# Nanobody edits at the surface of a DUF3617 domain-containing protein

Target, a DUF3617 domain-containing protein from unclassified Betaproteobacteria: MTALLLTASAPVFAVAMQPGEWEFNSTTTSPLFATAQNSVFKYCVTKQDADNPEAWMARQSEKGECKLTPGERTADSMKWKMSCPRTNLHGSGAARLTGPATLEGEMKLAGNFQGHAVQMSTRMSGKRLGPCKS

Starting nanobody (VHH): QVQLQESGGGLVQPGGSLRLSCAASGSTSSIILMGWYRQVPGKERELVATIIGGALKFFADSARGRFTISRGNAKNTVYLQMNNLKPEDTAVYYCWSKTIPNLSKDTWGQGTQVTVSS

This is the structural model for those sequences.
Amino acid sequence: MTALLLTASAPVFAVAMQPGEWEFNSTTTSPLFATAQNSVFKYCVTKQDADNPEAWMARQSEKGECKLTPGERTADSMKWKMSCPRTNLHGSGAARLTGPATLEGEMKLAGNFQGHAVQMSTRMSGKRLGPCKS
Amino acid sequence: QVQLQESGGGLVQPGGSLRLSCAASGSTSSIILMGWYRQVPGKERELVATIIGGALKFFADSARGRFTISRGNAKNTVYLQMNNLKPEDTAVYYCWSKTIPNLSKDTWGQGTQVTVSS
């Protein structure tokens, strides 16, 4: 039993996202930007958010007038599609828990603005800092 | 082919608000993004906020939560609403744009001074 691949193949070290205060670090690159656009921000991930990260991400995407459509999901990973009608951008992303309190993700958006190809790439990492502050 | 003109700068007390405007003229239909940089003397310009296509927005950490960016109805004017201003926000603010087809070329306004002092 202890030699079963199930125990060795259980990368559930990155199980369901833990609620708490998370710090995210992202870098967006594109030919549109003179330099990479870096962002560091904190967010209180509630139990509801952690149980349904696609809904959480959809709410954030709506602020940029983008629609997120969930894709494949496993115990420690998720994929999605994204469409931004006002900017005529579309793309996909993936995120993975890399530990019980860490994650990594990426997203690529591409489109056509008045006949010219446009694309952007984002890489993100996240870490849990502790309980959310009041 | 695109000219940018900033307005709305001035002197404000800490905690106050200002709204910067950037009017674009010339070949404005070719503008793919607009945004704001700021510069403290002796330092490099730093990005404050960017808006792509009127909707997709990016902010520097120092601006997140306090500043908002939007485009006007005709999409030739971009606004930077700055709230809860701090002395560290004192800088010359520059409007900035990129146009098609030459995405390697930036267009800059002449700048508007924002001074936050007690």

The target site comprised loops (P31–T35, E65, C66, R86, T87, Q114) and strands (T28, Q37–V40, L89, L109, F113, H116–V118, M120), mixing hydrophobic and polar side chains. Numbering is sequential along each chain rather than by an antibody scheme.

All structures and binding effects were computed, and none was tested experimentally. Each variant was made from and compared with the incumbent, the best design up to that point. The starting nanobody could not be placed reliably on the target.

## G53L and P101T

In silico, the affinity of the G53L/P101T variant improved greatly over the start, and it became the incumbent. A defined complex emerged, with binder L53 (CDR2) against target T87, L89 and F113, and binder T101 (CDR3) grazing target H116. Leucine plausibly supplied a hydrophobic anchor that glycine lacked, although removing the proline may also have helped by freeing CDR3.

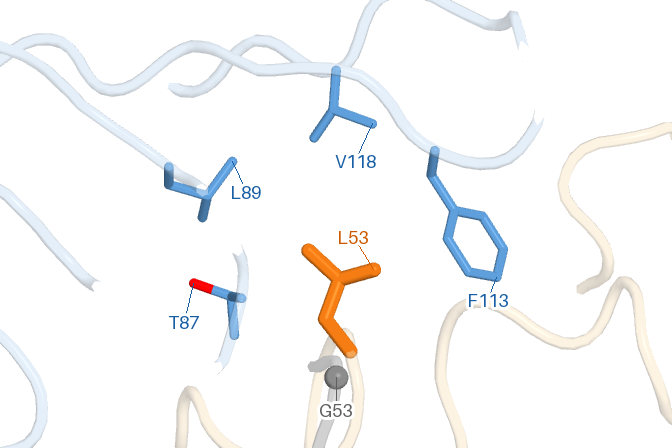
G53L beside target T87, L89, F113 and V118, with the old side chain gray, the new one orange and target residues blue. Here and below, any dashes link polar atoms that lie close in one sampled model; only those that persist from model to model count as bonds in the text.

## A55M and L103F

The A55M and L103F edits severely compromised predicted affinity and were discarded. Binder A55 (CDR2) had rested against target E65, and binder L103 (CDR3) against target L32, but the variant had no reliable placement. Either larger side chain may have crowded the interface.

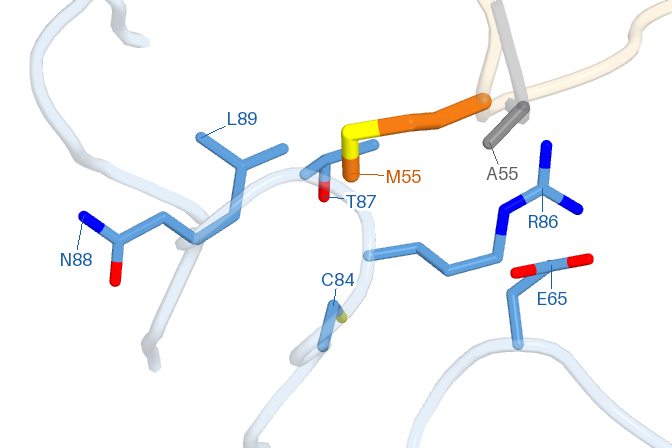
A55M laid onto the earlier pose, near target E65, R86 and T87.

## L33V and K57T

L33V with K57T was likely beneficial for binding, and both were carried forward. Binder position 33 (CDR1) went from brushing target L32 and F33 to brushing only L32, while position 57 (CDR2) had no persistent contact either way. The smaller valine may have let the nanobody settle differently: binder I32, L47 and I52 gained contacts with target V118, Q37 and L32, respectively, while others, including binder L56 with target L89, disappeared.

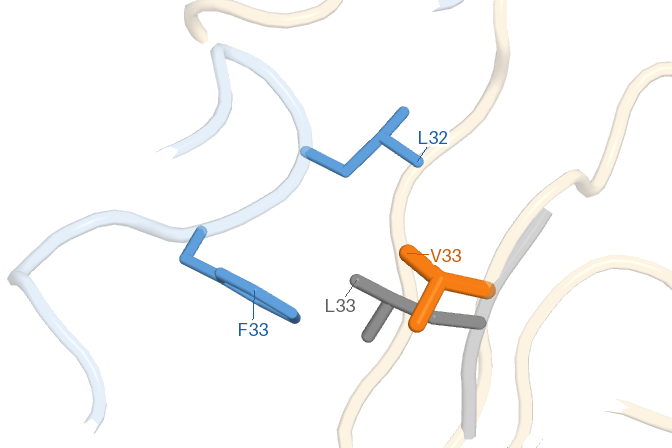
L33V next to target L32 and F33.

## A55Q and F58Y

Applied to the incumbent, A55Q and F58Y in CDR2 disfavored modeled binding and were dropped. Binder Q55 kept alanine's contact with target R86, added a hydrogen bond to it and reached target T87. However, binder F58 had touched target L6, T28, F33 and M120, whereas Y58 met only T28 and Q37. The hydroxyl may have suited that largely nonpolar surface poorly.

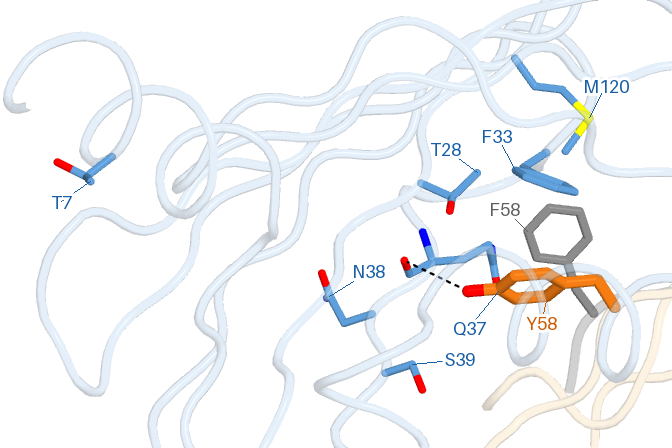
F58Y among target T28, F33, Q37 and M120.

## I52S

The computed affinity of the I52S variant declined sharply, and the incumbent stood. Binder I52 (CDR2) had sat against target L32, F33 and M120; with serine, no dependable pose was found. This single edit suggested that the hydrophobic cluster needs a nonpolar partner, a role that a small hydroxyl side chain cannot fill.

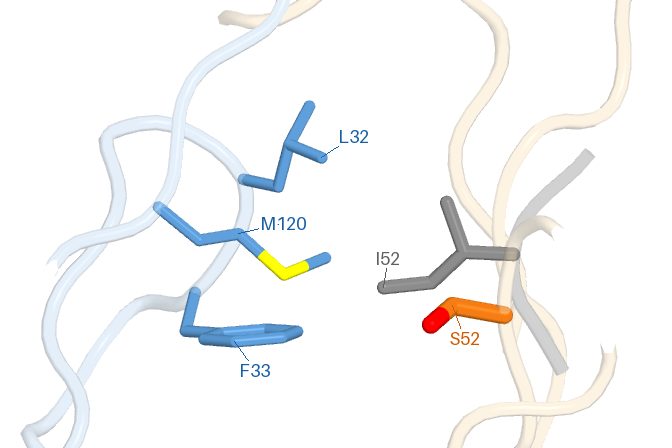
I52S at target L32, F33 and M120.

## S30E and V33L

S30E and V33L in CDR1 weakened predicted affinity and were not retained. Binder E30, like serine, only skimmed target F113 and Q114. Binder L33 pressed more closely on target L32 than valine had, but the contacts that binder I32, L47 and I52 had gained with L33V/K57T vanished. That reversal pointed to the bulk of leucine, without excluding a cost from glutamate.

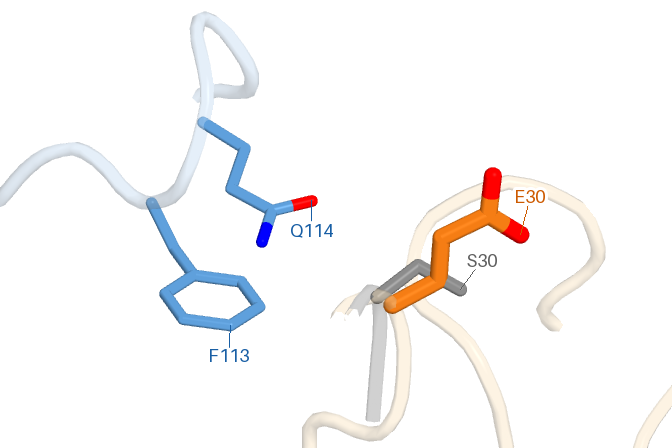
S30E near target F113 and Q114.

## G54D and I100L

G54D with I100L was likely detrimental to binding, and the incumbent was kept. Binder D54 (CDR2) remained as marginal to target R86 as glycine, despite their opposite charges. Binder L100 (CDR3) retained isoleucine's contacts with target F113 and H116, adding Q114 and a backbone hydrogen bond to H116. Hydrophobic contacts lost elsewhere, with target L89, V118 and M120, may have outweighed these gains and new ones at target F33 and A34.

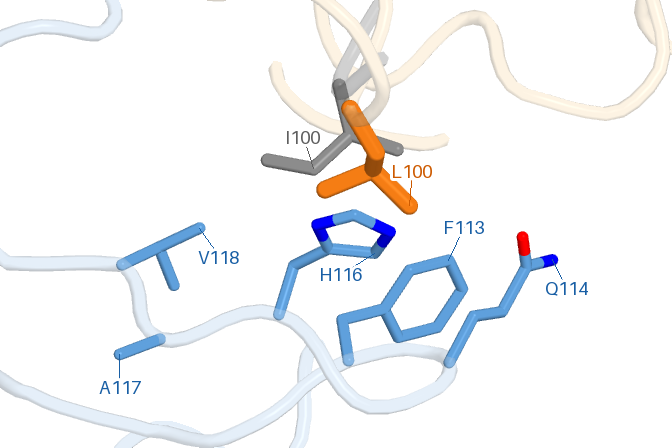
I100L beside target F113, Q114 and H116.

## L53S and I100T

Introduced together, L53S and I100T disfavored computed binding and were set aside. The pose shifted. Binder S53 kept target F113 but lost T87 and L89, while binder T100 kept target H116 and traded F113 for Q114. Both edits put smaller, polar groups beside the aromatic ring of target F113, probably leaving this region less well covered.

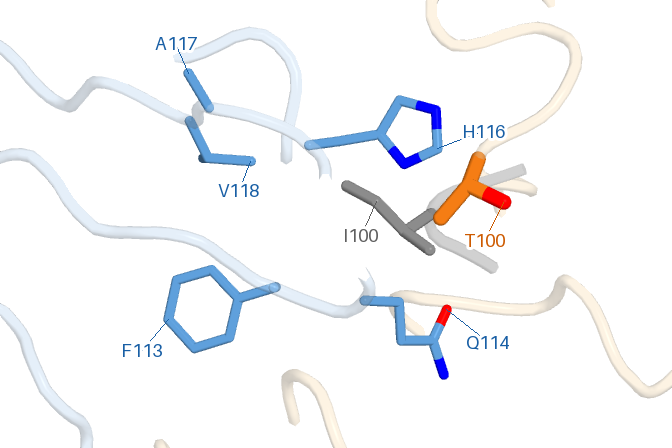
I100T with target F113, Q114 and H116.

## L53F

In silico, the affinity of the L53F variant fell below the incumbent's, so leucine stayed. Binder F53 preserved the contacts with target T87, L89 and F113 and reached V118, but binder I32 lost its own contact with that valine. The rigid ring may have fitted less comfortably than leucine, although the contacts did not clearly explain the decline.

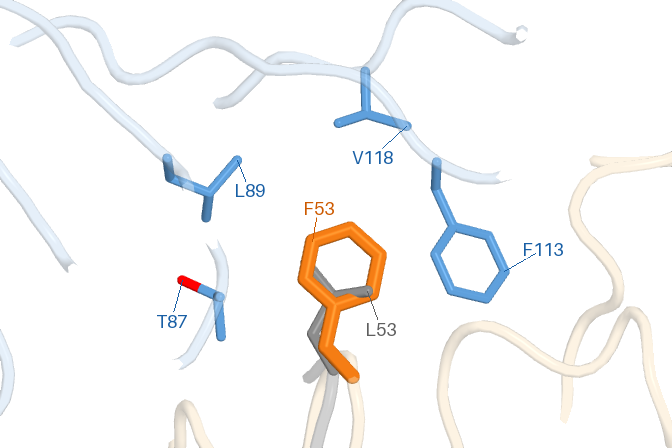
L53F against target T87, L89, F113 and V118.

## I52V

The I52V edit boosted predicted affinity and gave a new incumbent. Binder V52 held target L32 and F33 but released M120, and binder L53 lost target L89. Meanwhile, binder V33 closed on target L32, binder T50 met target F33, and framework Y37 formed a hydrogen bond with target T35. Unlike serine, valine stayed hydrophobic while shrinking, which apparently allowed its neighbors to approach.

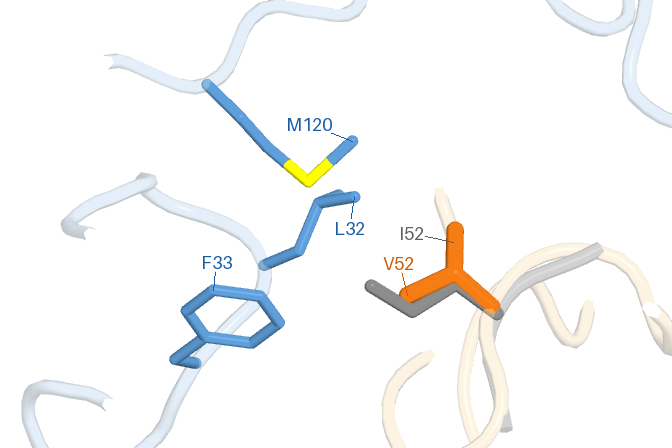
I52V facing target L32, F33 and M120.

## L56D and I100R

L56D with I100R was likely highly detrimental to binding, and neither was kept. The nanobody adopted a different pose. Binder L56 (CDR2) had contacted target E65 and M120, but aspartate merely grazed target R86. Binder R100 lost target F113 and scarcely reached H116. Burying charges against these surfaces was presumably costly, and D56 may also have been repelled by target E65.

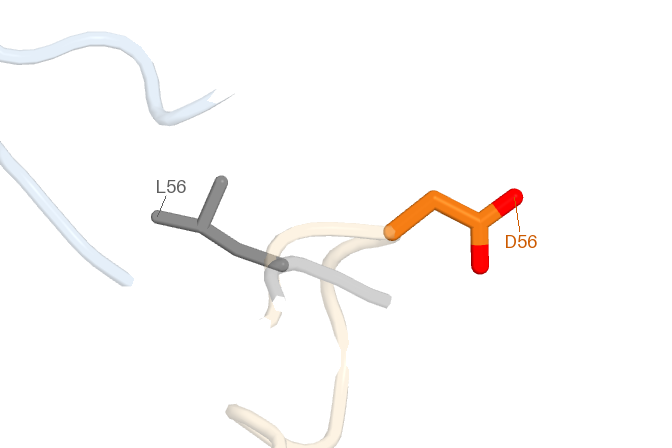
L56D with the old binder laid onto the new pose, where no target residue is close enough to be drawn.

## I32V and D106A

Applied to the incumbent, I32V and D106A favored modeled binding and were adopted. Binder V32 (CDR1) kept target L32 and F113 while giving up V118. Binder position 106 (CDR3) lost its faint contact with target A34, and binder K98 gained a hydrogen bond to the backbone of target F33. Removing the aspartate may have freed this lysine, but the edits were not tested separately.

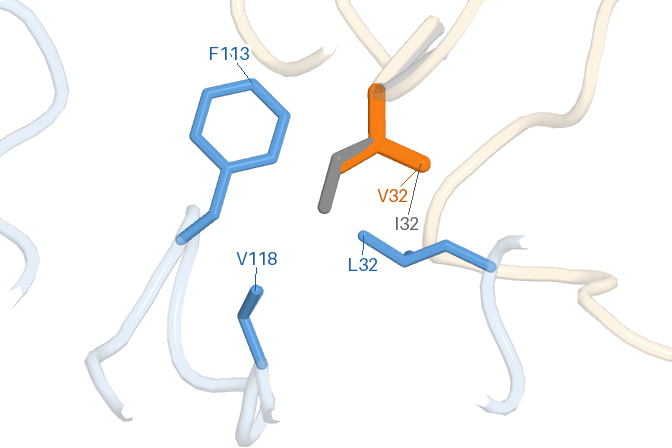
I32V near target L32, F113 and V118.

## V52I and I100S

The computed affinity of the V52I/I100S variant dropped steeply, leaving the incumbent in place. Binder V52 had engaged target L32 and F33, and binder I100 target F113 and H116, but the variant could not be positioned with confidence. Because isoleucine at 52 had supported a complex earlier, the loss of hydrophobic surface at 100 was the likelier cause.

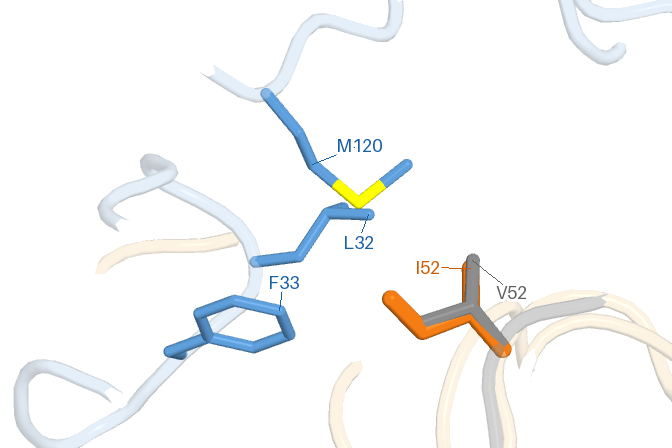
V52I laid onto the earlier pose, with target L32, F33 and M120.

## T50S and I100V

T50S and I100V reduced predicted affinity and were discarded. Binder T50 (CDR2) had lain against target F33 and hydrogen-bonded to target Q37, whereas serine only brushed them. Binder V100 retained target F113 and H116, though binder F58 lost target T28. Threonine's methyl group may have helped orient its hydroxyl, but a cost from shortening position 100 remained possible.

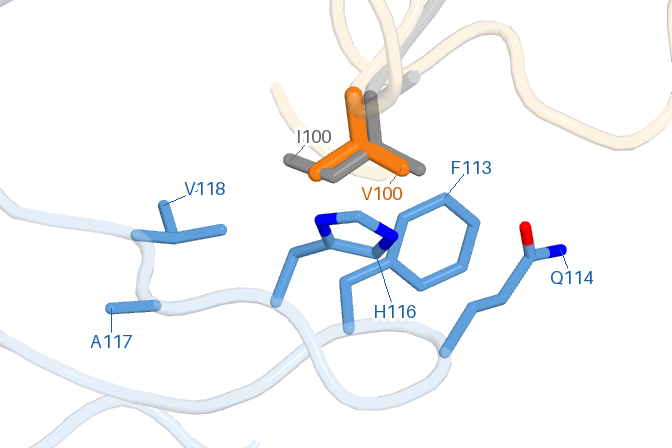
I100V alongside target F113 and H116.

## V33E and K98R

V33E with K98R was likely very harmful to binding and was not carried forward. In a shifted pose, binder E33 only skirted target L32, F33 and A34, where valine had fitted against L32. Binder K98 (CDR3) had touched target L32 and hydrogen-bonded to the backbone of P31 and F33; arginine bonded to the P31 and L32 backbone instead. Binder Y37, L47 and T50 also lost contacts. Glutamate beside a hydrophobic loop, the bulkier arginine, or both could have displaced the nanobody.

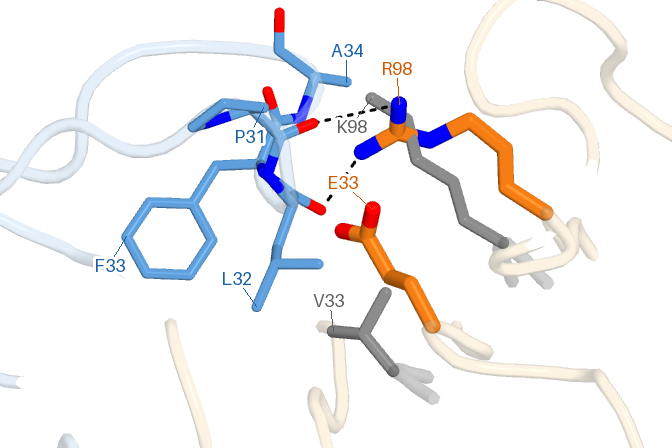
K98R and V33E at target P31, L32, F33 and A34.

## L56F and T57K

In combination, L56F and T57K disfavored modeled binding, and the incumbent remained. Binder F56 extended beyond leucine's partner, target M120, to C66, C84, T87, L89 and L109, while position 57 still had no lasting contact. Binder V33, L47 and T50 lost target L32, Q37 and F33, respectively. The ring may have drawn the nanobody away from that side of the site, although lysine could have contributed.

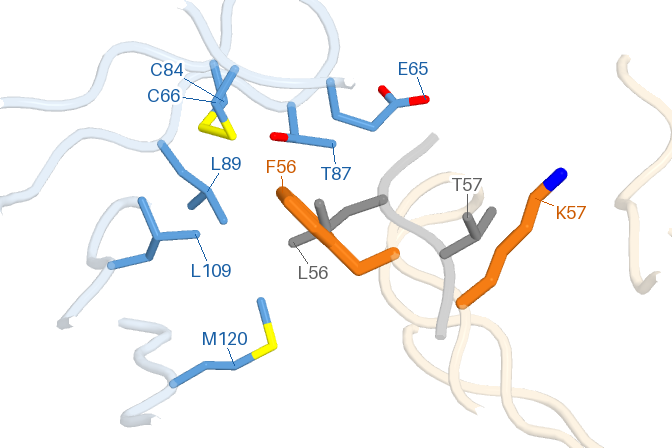
L56F and T57K with target C66, T87, L89, L109 and M120.

## T57K and A106G

In silico, the affinity of the T57K/A106G variant declined, and both edits were dropped. Neither binder position consistently touched the target before or after, so direct contacts did not explain the result. Binder K98 lost its hydrogen bond to the target F33 backbone, possibly because glycine loosened CDR3.

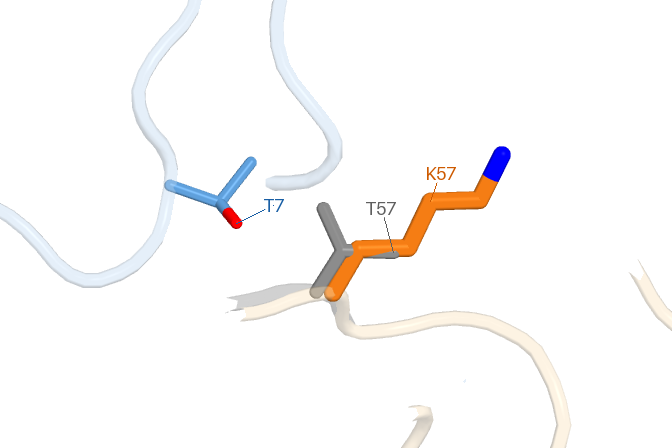
T57K near target T7.

## Final design and target preferences

The best design was the I32V/D106A variant, which also carried L33V, I52V, G53L, K57T and P101T. Its modeled interface was confident, and its predicted binding far exceeded that of the start.

Final sequence: QVQLQESGGGLVQPGGSLRLSCAASGSTSSIVVMGWYRQVPGKERELVATIVLGALTFFADSARGRFTISRGNAKNTVYLQMNNLKPEDTAVYYCWSKTITNLSKATWGQGTQVTVSS

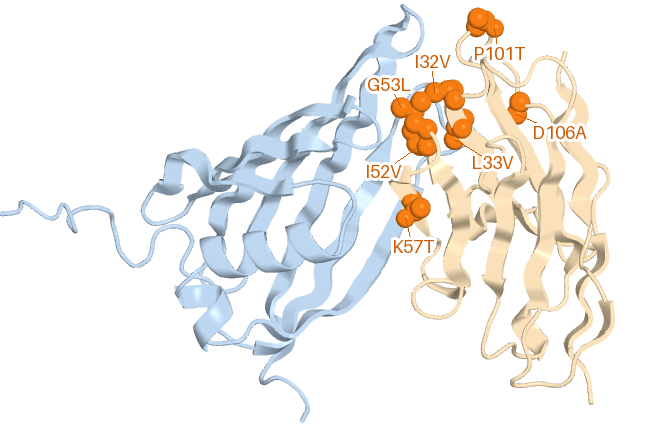
The final complex, with the target pale blue, the binder pale orange and side chains that differ from the start as orange spheres.

The predictions favored compact hydrophobic side chains around target L32, F33 and F113. Binder V32, V33, V52 and L103 covered target L32, while binder V52, F58 and W96 met target F33. Binder L53 and I100 engaged target F113, and binder L56 and F58 covered target M120. Single edits gave the clearest evidence: position 52 preferred valine to isoleucine and fared far worse with serine, and position 53 preferred leucine to phenylalanine. Every variant replacing I100 scored below its incumbent, though always with a second edit.

Polar groups served best where they had defined partners. Binder K98 hydrogen-bonded to the target P31 and F33 backbone, binder T50 to target Q37, and the binder S29 backbone to target Q114. In the framework, Y37 bonded to target T35, and D61 and R64 to target S39.

The predictions argued against charged or small polar residues at the hydrophobic positions, and against added bulk at binder positions 53, 55, 56 and 103, with the caveat that most such edits came in pairs. They also favored the fit of the whole interface over the reach of one residue, since enlarged side chains repeatedly gained partners while their neighbors lost them.